# Design review: a minibinder against a Halobacteriales bZIP transcription factor

The target is a bZIP transcription factor from Halobacteriales, possibly a single domain of the protein.

Target sequence: MGLTSTANTVSKLSDLAEKLYKRVEAIRKQVEGMTETVDNTNERVARLEDELAEQRALVEALAAESGVDVEATLDDLDDPGVDVETDDPEA

The binder is an 83-residue, three-helix minibinder.

Starting sequence: SELKRKMKKALRLQKIAQRLLKKIKKKLKALAVGDEDELDDKKDGIKTLKSIMRNNLDLLEDIAKSLGNPAAIAASKRLKRRL

Folding the sequences together gives this model.
Amino acid sequence: MGLTSTANTVSKLSDLAEKLYKRVEAIRKQVEGMTETVDNTNERVARLEDELAEQRALVEALAAESGVDVEATLDDLDDPGVDVETDDPEA
Amino acid sequence: SELKRKMKKALRLQKIAQRLLKKIKKKLKALAVGDEDELDDKKDGIKTLKSIMRNNLDLLEDIAKSLGNPAAIAASKRLKRRL
């Protein structure tokens, strides 16, 4: 094995190392992008939770003014299960 | 009466929205890293939730008008603008 063959081997190892580094970097960027998307989605859900609570207060106030019994109306919608991927809700 | 029927519908839609929000929160908490298909399903659930909430706010505005309640009319419009 001459010096030329050793130099070729070192060059090929350097090329492989660069390709591996680039693949790792690409995976890192993909993970970072997904983490940011999850965080944004969680923030949207938190805002919707606040807005839904305000809307619930309005619904309950109007139910009281209308003389509609909230608990009686909602009784048939209550589901004793906690983790529900069940049939369509009543609508 | 028609007013009470609309109000019962609004109560039911509100409950459906609350159940959907709970389901979205539960699935987001259990989300495994790297599951992009699951994340897209949750984005669609958020769109559905906003649609239900908007439709119910339209109904609540109608109810508030029938009751002659200007504060509730204003609240319905304000919540629709924020949604």
């Amino acid at each position: 094995m001459g010096l030329t063959s050793t130099a070729n081997t070192v060059s090929k190892l350097s090329d492989l190392a660069e390709k591996l580094y680039k693949r790792v970097e690409a995976i890192r960027k993909q993970v970072e992008g997904m983490t940011e998307t999850v965080d944004n989605t969680n923030e949207r859900v938190a805002r919707l939770e606040d807005e839904l609570a305000e809307q619930r207060a309005l619904v309950e106030a109007l139910a009281a003014e209308s003389g509609v019994d909230v608990e009686a109306t909602l009784d048939d919608l209550d589901d004793p299960g906690v983790d529900v991927e069940t049939d369509d809700p009543e609508a | 009466s028609e007013l009470k029927r609309k109000m019962k519908k609004a109560l039911r839609l509100q409950k459906i929205a609350q159940r959907l929000l709970k389901k979205i929160k539960k699935k987001l908490k259990a989300l495994a890293v790297g599951d992009e298909d699951e994340l897209d399903d949750k984005k669609d659930g958020i769109k559905t939730l906003k649609s239900i909430m908007r439709n119910n706010l339209d109904l609540l505005e109608d109810i508030a008008k029938s009751l002659g309640n200007p504060a509730a009319i204003a609240a319905s419009k304000r919540l629709k603008r924020r949604l």

The site is mostly helical. It presents a long hydrophobic surface, including target Val45, Leu48, Leu52, Val59 and Leu62, bordered by charged residues such as Arg44, Glu49 and Glu65.

Every structure and binding effect described here is computed rather than measured. Substituted residues belong to the binder, and the partners they contact belong to the target. Each step starts from the parent, the best design so far.

## 1. Lysine 4 to aspartate

Lys4, early in helix 1, rests against target Val68. In simulations of the complex, the aspartate variant binds about as favorably as the parent, which stays. Asp4 only grazes Ser66 and Val68, suggesting that the lysine's packing contributes little.

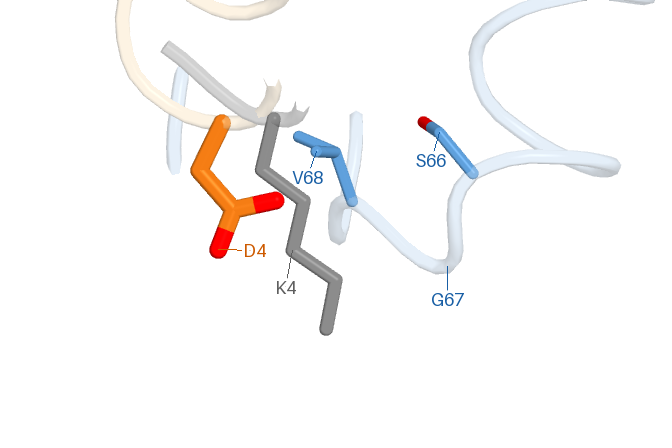
Lysine 4 to aspartate, with the old side chain gray, the new one orange, and target Ser66, Gly67 and Val68 blue. Here and below, any dashes link polar atoms that lie close in one sampled model; only those that persist from model to model count as bonds in the text.

## 2. Leucine 21 to histidine

Leu21, in helix 1, touches target Glu49 and Leu52. Applied to the parent, the substitution is predicted to favor binding, and it is carried forward. His21 keeps both partners, reaches Leu48 and hydrogen-bonds to the backbone of Val45. Its ring probably suits this spot by combining a flat packing surface with a hydrogen-bond donor.

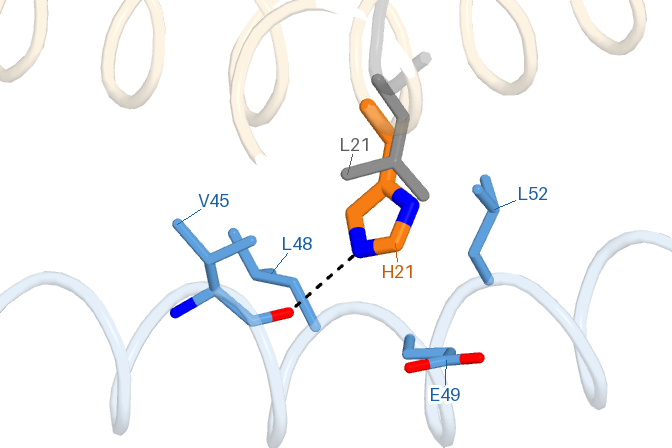
Leucine 21 to histidine, with target Val45, Leu48, Glu49 and Leu52.

## 3. Histidine 21 to leucine, leucine 60 to methionine

His21 bonds to the target's Val45 backbone, while Leu60 in helix 2 meets Leu58, Val59 and Leu62. The binder with both substitutions is predicted to underperform the parent and is set aside. Met60 adds Gln55, but Leu21 gives up the hydrogen bond and Leu48. Reversing step 2 could explain the loss, leaving methionine's own effect unknown.

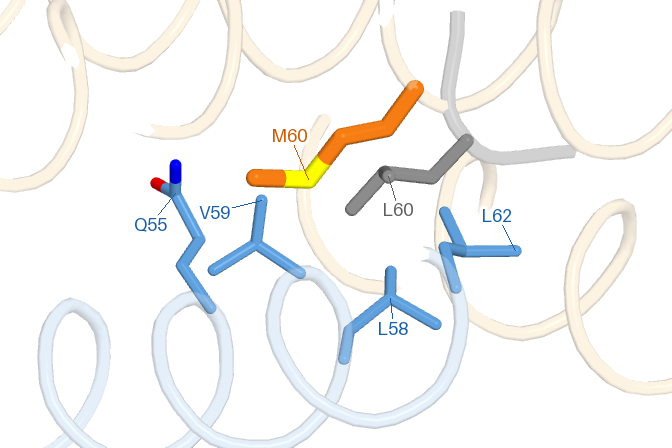
Leucine 60 to methionine, with target Gln55, Leu58, Val59 and Leu62.

## 4. Histidine 21 to lysine, lysine 25 to tyrosine

His21 and Lys25, a turn apart, both engage target Val45 and Glu49, with Lys25 forming a salt bridge to the latter. The computed consequence for complex formation is a loss, so the parent stays. Lys21 takes over the salt bridge and Tyr25 keeps Val45. Losing histidine's backbone bond and Leu48 contact is a plausible cause, though tyrosine may contribute.

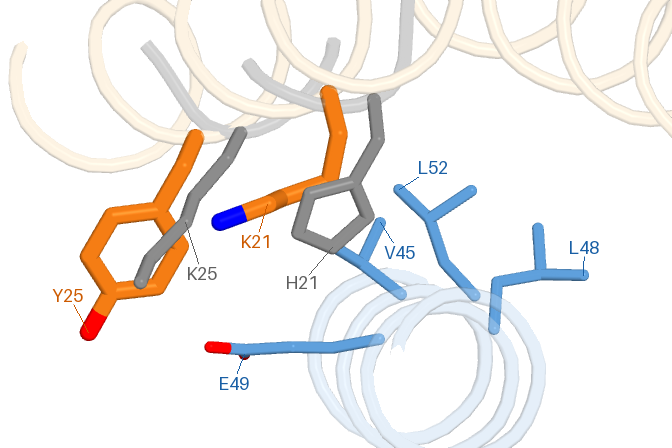
Histidine 21 to lysine and lysine 25 to tyrosine, with target Val45, Leu48, Glu49 and Leu52.

## 5. Arginine 12 to glutamine, glycine 34 to methionine

Arg12 in helix 1 touches target Thr73 and pairs with Asp76, while Gly34, in a loop, skims target Met34. In simulations, this variant binds far less favorably than the parent and is dropped. It cannot be placed reliably on the target, so contacts offer no explanation. The loop may need glycine's backbone freedom, but that is conjecture.

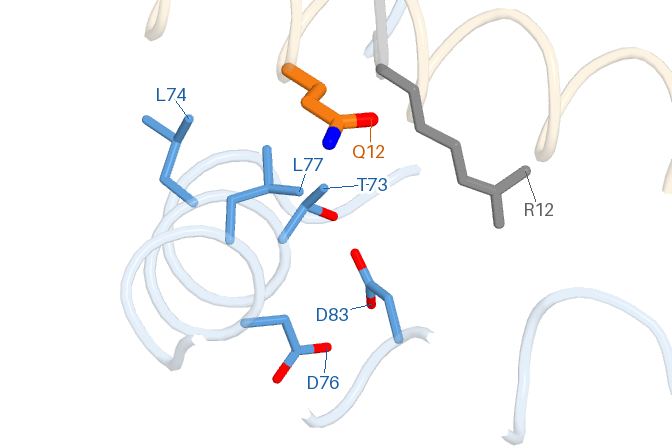
Arginine 12 to glutamine, with target Thr73, Leu74, Asp76 and Leu77.

## 6. Lysine 8 to arginine

Lys8 in helix 1 lies against target Val68 and Thr73. The substitution is predicted to be roughly binding-neutral and is not kept here. Arg8 retains only Thr73 but preserves the charge and a long side chain, which may be why little changes.

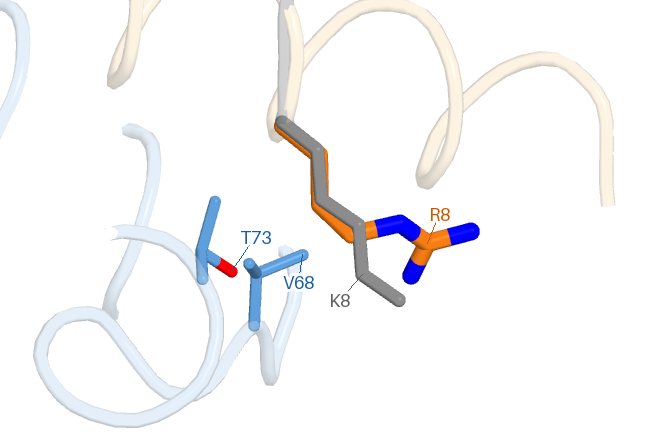
Lysine 8 to arginine, with target Val68 and Thr73.

## 7. Glutamine 18 to phenylalanine, isoleucine 63 to tryptophan

Gln18 in helix 1 touches target Leu52, and Ile63 in helix 2 touches Leu62. The modelled binder underperforms the parent by a wide margin and is dropped. Phe18 adds Arg56, and Trp63 adds Ala63 and a hydrogen bond to Ser66. However, binder Met7 loses target Val59 and Leu62, suggesting that the added bulk disrupts existing packing. Neither substitution can be blamed alone.

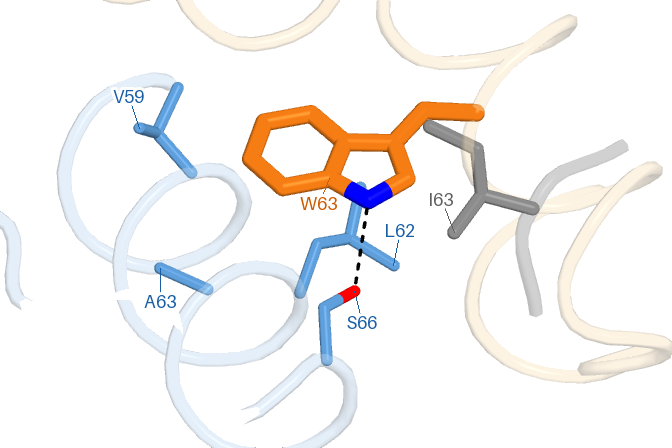
Isoleucine 63 to tryptophan, with target Val59, Leu62, Ala63 and Ser66.

## 8. Leucine 39 to isoleucine, leucine 67 to phenylalanine

At opposite ends of helix 2, Leu39 contacts target Met34, Thr37 and Val38, and Leu67 contacts Glu65. The predicted result is a loss of binding, and the parent stays. Ile39 holds only Val38, while Phe67 adds Ser66. Isoleucine's branching near the backbone may fit this helix poorly, but the contacts do not settle the cause.

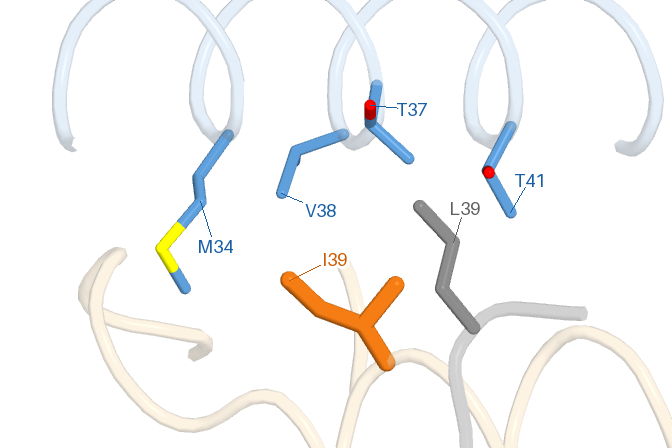
Leucine 39 to isoleucine, with target Met34, Thr37, Val38 and Thr41.

## 9. Leucine 39 to serine, leucine 83 to phenylalanine

Leu39 covers target Met34, Thr37 and Val38, while the terminal Leu83 brushes Leu48 and Glu51. In simulations, the variant binds about as favorably as the parent, which is retained. Ser39 makes no lasting contact, and Phe83 settles against Leu48. Either Leu39's packing is dispensable or phenylalanine compensates for it.

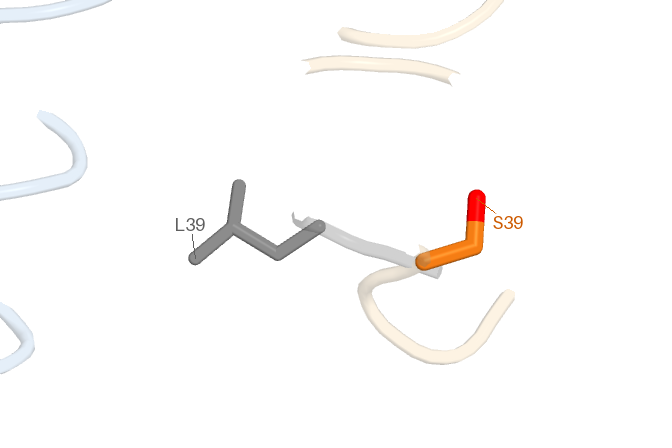
Leucine 39 to serine, with the old binder overlaid on the new pose and no target residue near enough to draw.

## 10. Arginine 12 to valine, leucine 83 to arginine

Arg12 contacts target Thr73 and Asp76, and Leu83 lightly meets Leu48 and Glu51. Applied to the parent, the pair is computed to be about neutral for binding and is not kept. Val12 leans on Leu77, while Arg83 only grazes Glu51. The Asp76 salt bridge appears inessential.

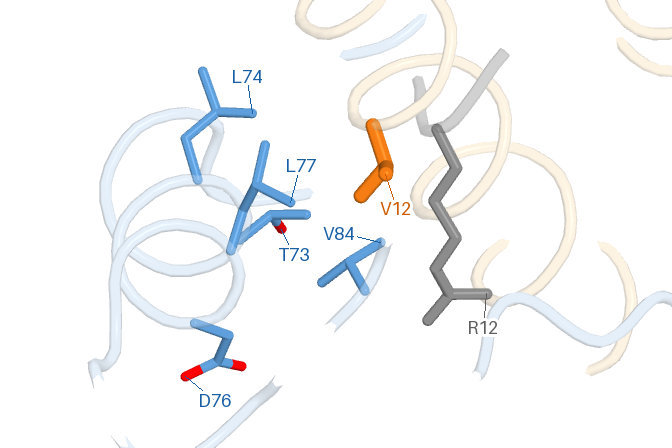
Arginine 12 to valine, with target Thr73, Leu74, Asp76, Leu77 and Val84.

## 11. Aspartate 35 to lysine, leucine 67 to phenylalanine

Asp35, in a loop, skims target Met34, and Leu67 rests on Glu65. This binder is expected to roughly match the parent, which stays. Lys35 finds no stable partner, and Phe67 again adds Ser66. Phenylalanine thus seems tolerated, pointing tentatively to Ile39 as the problem in step 8.

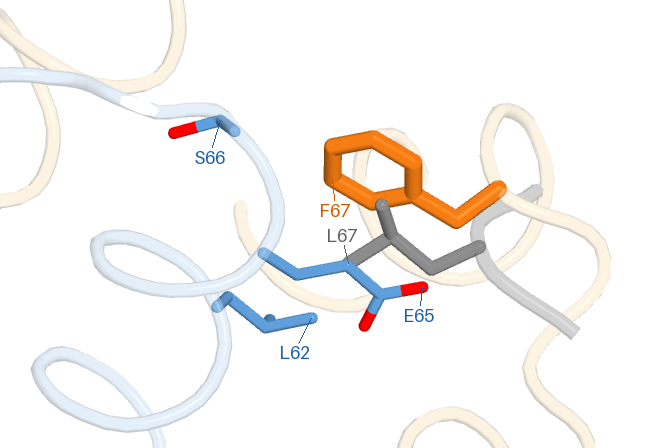
Leucine 67 to phenylalanine, with target Leu62, Glu65 and Ser66.

## 12. Histidine 21 to arginine

His21 bonds to the target's Val45 backbone and nestles among Leu48, Glu49 and Leu52. The predicted consequence for complex formation is a large loss, so histidine stays. Arg21 keeps only Glu49 and Leu52 and forms no salt bridge. Its long, flexible side chain apparently cannot reproduce the ring's fit and gains nothing in exchange.

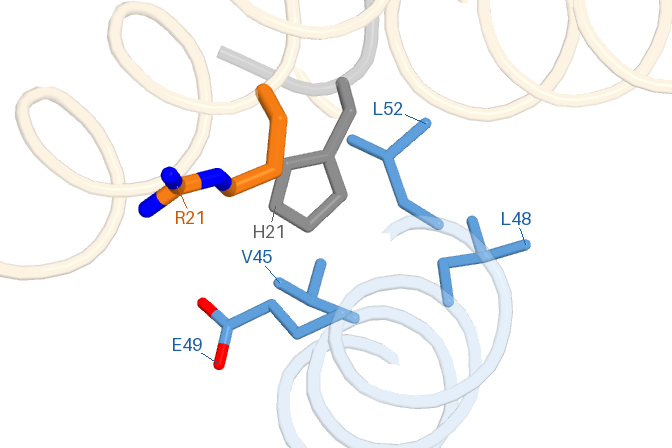
Histidine 21 to arginine, with target Val45, Leu48, Glu49 and Leu52.

## 13. Asparagine 69 to tryptophan

Asn69, in the loop before helix 3, hydrogen-bonds to target Glu65. The simulated variant binds about as favorably as the parent and is not adopted. Trp69 spreads over Ala61, Leu62 and Glu65, but the hydrogen bond disappears and binder Ala72 loses target Leu62. These changes may cancel.

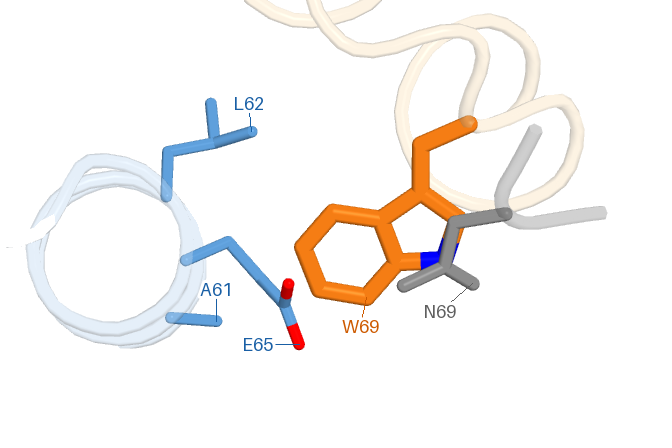
Asparagine 69 to tryptophan, with target Ala61, Leu62 and Glu65.

## 14. Lysine 8 to arginine, lysine 43 to glutamine

Lys8 touches target Val68 and Thr73, while Lys43 in helix 2 grazes Thr37 and Thr41. Together the substitutions are predicted to favor binding, and this variant becomes the parent. Arg8 keeps Thr73, and Gln43 remains in light contact. Elsewhere, binder Ile24 and Leu28 gain target Val45 and Asn42, respectively. Since Arg8 alone is neutral in step 6, Gln43 probably makes the difference, alone or with Arg8, though its own contacts do not show why.

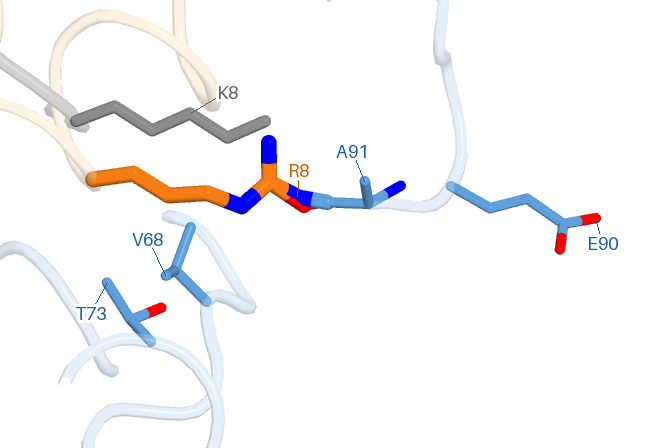
Lysine 8 to arginine, with target Val68, Thr73, Glu90 and Ala91.

## 15. Lysine 42 to isoleucine, lysine 50 to isoleucine

In helix 2, Lys42 brushes target Thr41, while Lys50 rests on Leu48 close to the positively charged Arg44. The binder with both isoleucines is predicted to outbind the parent and replaces it. Ile42 remains peripheral, Ile50 keeps Leu48, and binder Ile46 gains target Arg44. Relief of charge repulsion is a likely reason, although neither substitution is tested alone.

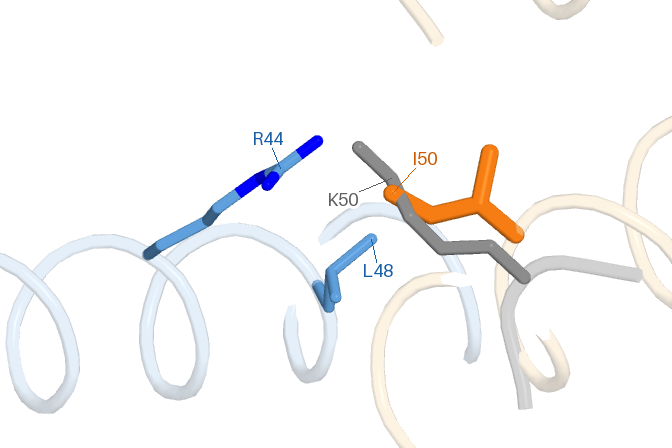
Lysine 50 to isoleucine, with target Arg44 and Leu48.

## 16. Lysine 4 to leucine, methionine 7 to lysine

Lys4 touches target Val68, and Met7, also in helix 1, sits among Val59, Leu62, Ala63, Ser66 and Val68. The computed effect on binding is a loss, so the parent stays. Leu4 adds Gly67. Lys7 hydrogen-bonds to the Leu62 and Ser66 backbones but packs only against Ala63 and Val68. Placing a charge in this largely hydrophobic patch probably costs more than those bonds return, though Leu4 may share responsibility.

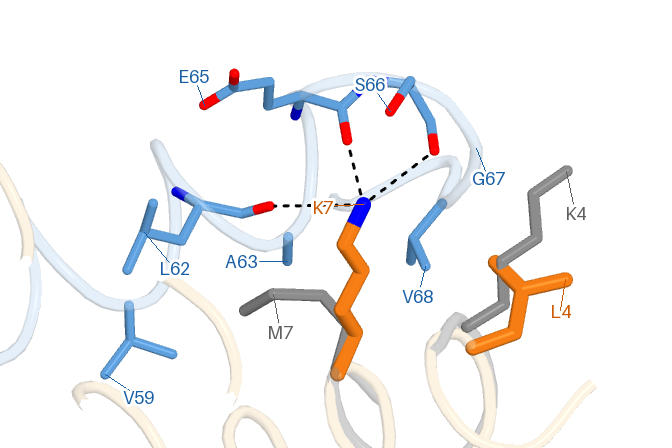
Methionine 7 to lysine and lysine 4 to leucine, with target Val59, Leu62, Ala63, Ser66, Gly67 and Val68.

## 17. Glutamine 18 to glutamate, histidine 21 to glutamate

Gln18 now only skims target Leu52 and Arg56, while His21 engages Val45, Leu48, Glu49 and Leu52. In simulations, the variant binds about as favorably as the parent, which is retained. Glu18 packs against both its neighbors and forms a salt bridge with Arg56. Glu21 loses the backbone bond and sits near the like-charged Glu49. The new bridge may offset a cost at position 21.

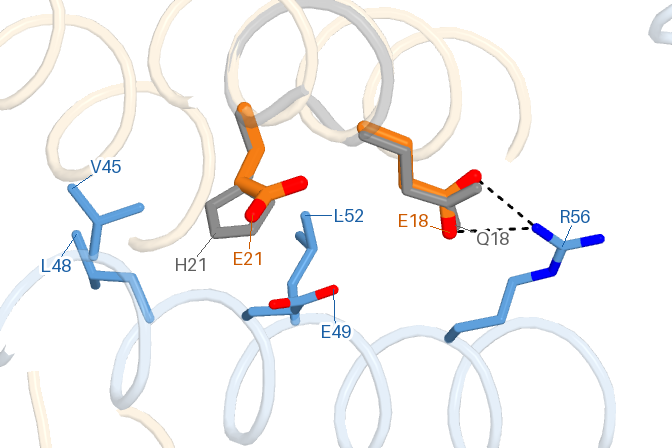
Histidine 21 to glutamate and glutamine 18 to glutamate, with target Val45, Leu48, Glu49, Leu52 and Arg56.

## 18. Lysine 9 to isoleucine, isoleucine 50 to valine

Lys9 in helix 1 has no consistent target partner, and Ile50 touches Leu48. Applied to the parent, the pair is predicted to be roughly binding-neutral and is not kept. Ile9 also lacks a partner, while Val50 preserves the Leu48 contact, so a smaller uncharged side chain seems sufficient.

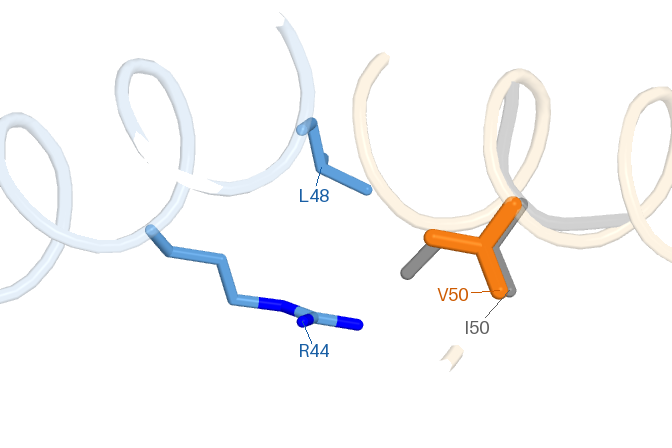
Isoleucine 50 to valine, with target Arg44 and Leu48.

## The best design

The step 15 variant ranks best, with a confidently modelled interface and far better predicted binding than the start. It carries lysine 8 to arginine, leucine 21 to histidine, lysine 42 to isoleucine, lysine 43 to glutamine and lysine 50 to isoleucine.

Final sequence: SELKRKMRKALRLQKIAQRLHKKIKKKLKALAVGDEDELDDIQDGIKTLISIMRNNLDLLEDIAKSLGNPAAIAASKRLKRRL

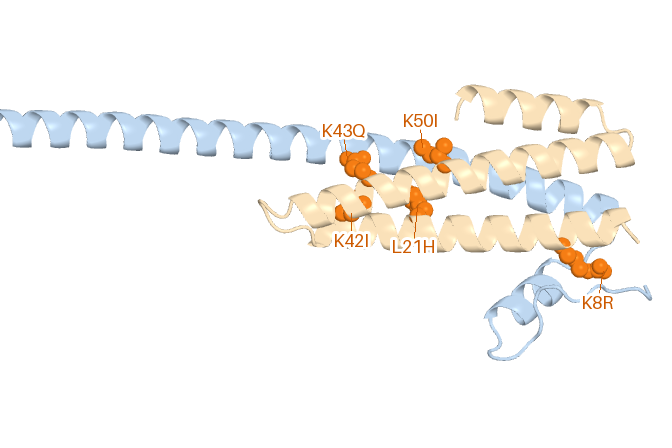
The final complex, with the target pale blue, the binder pale orange and side chains that differ from the start as orange spheres.

## What this target wants

The predictions favor a binder that covers the target's hydrophobic surface with Met7, Leu11, Ile46, Met53, Leu60 and Ile63, although several of these are never varied. Alongside them, binder Lys25 and Arg82 form salt bridges with target Glu49 and Glu54, respectively.

The clearest preference is histidine at binder position 21, where it packs and hydrogen-bonds to the target's Val45 backbone. The predictions also favor isoleucine or valine at 50, near target Arg44, in designs carrying Ile42. Glutamine at 43 is favored in combination with Arg8, and it hydrogen-bonds to target Thr41 in the final model. Binder positions 67, 69 and 83 appear permissive.

The predictions argue against arginine or leucine at 21. Less directly, from paired substitutions, they argue against lysine at 7 or 21, isoleucine at 39, large aromatics at 18 and 63 together, and Gln12 combined with Met34. Added contacts seem to offer little when they displace existing packing.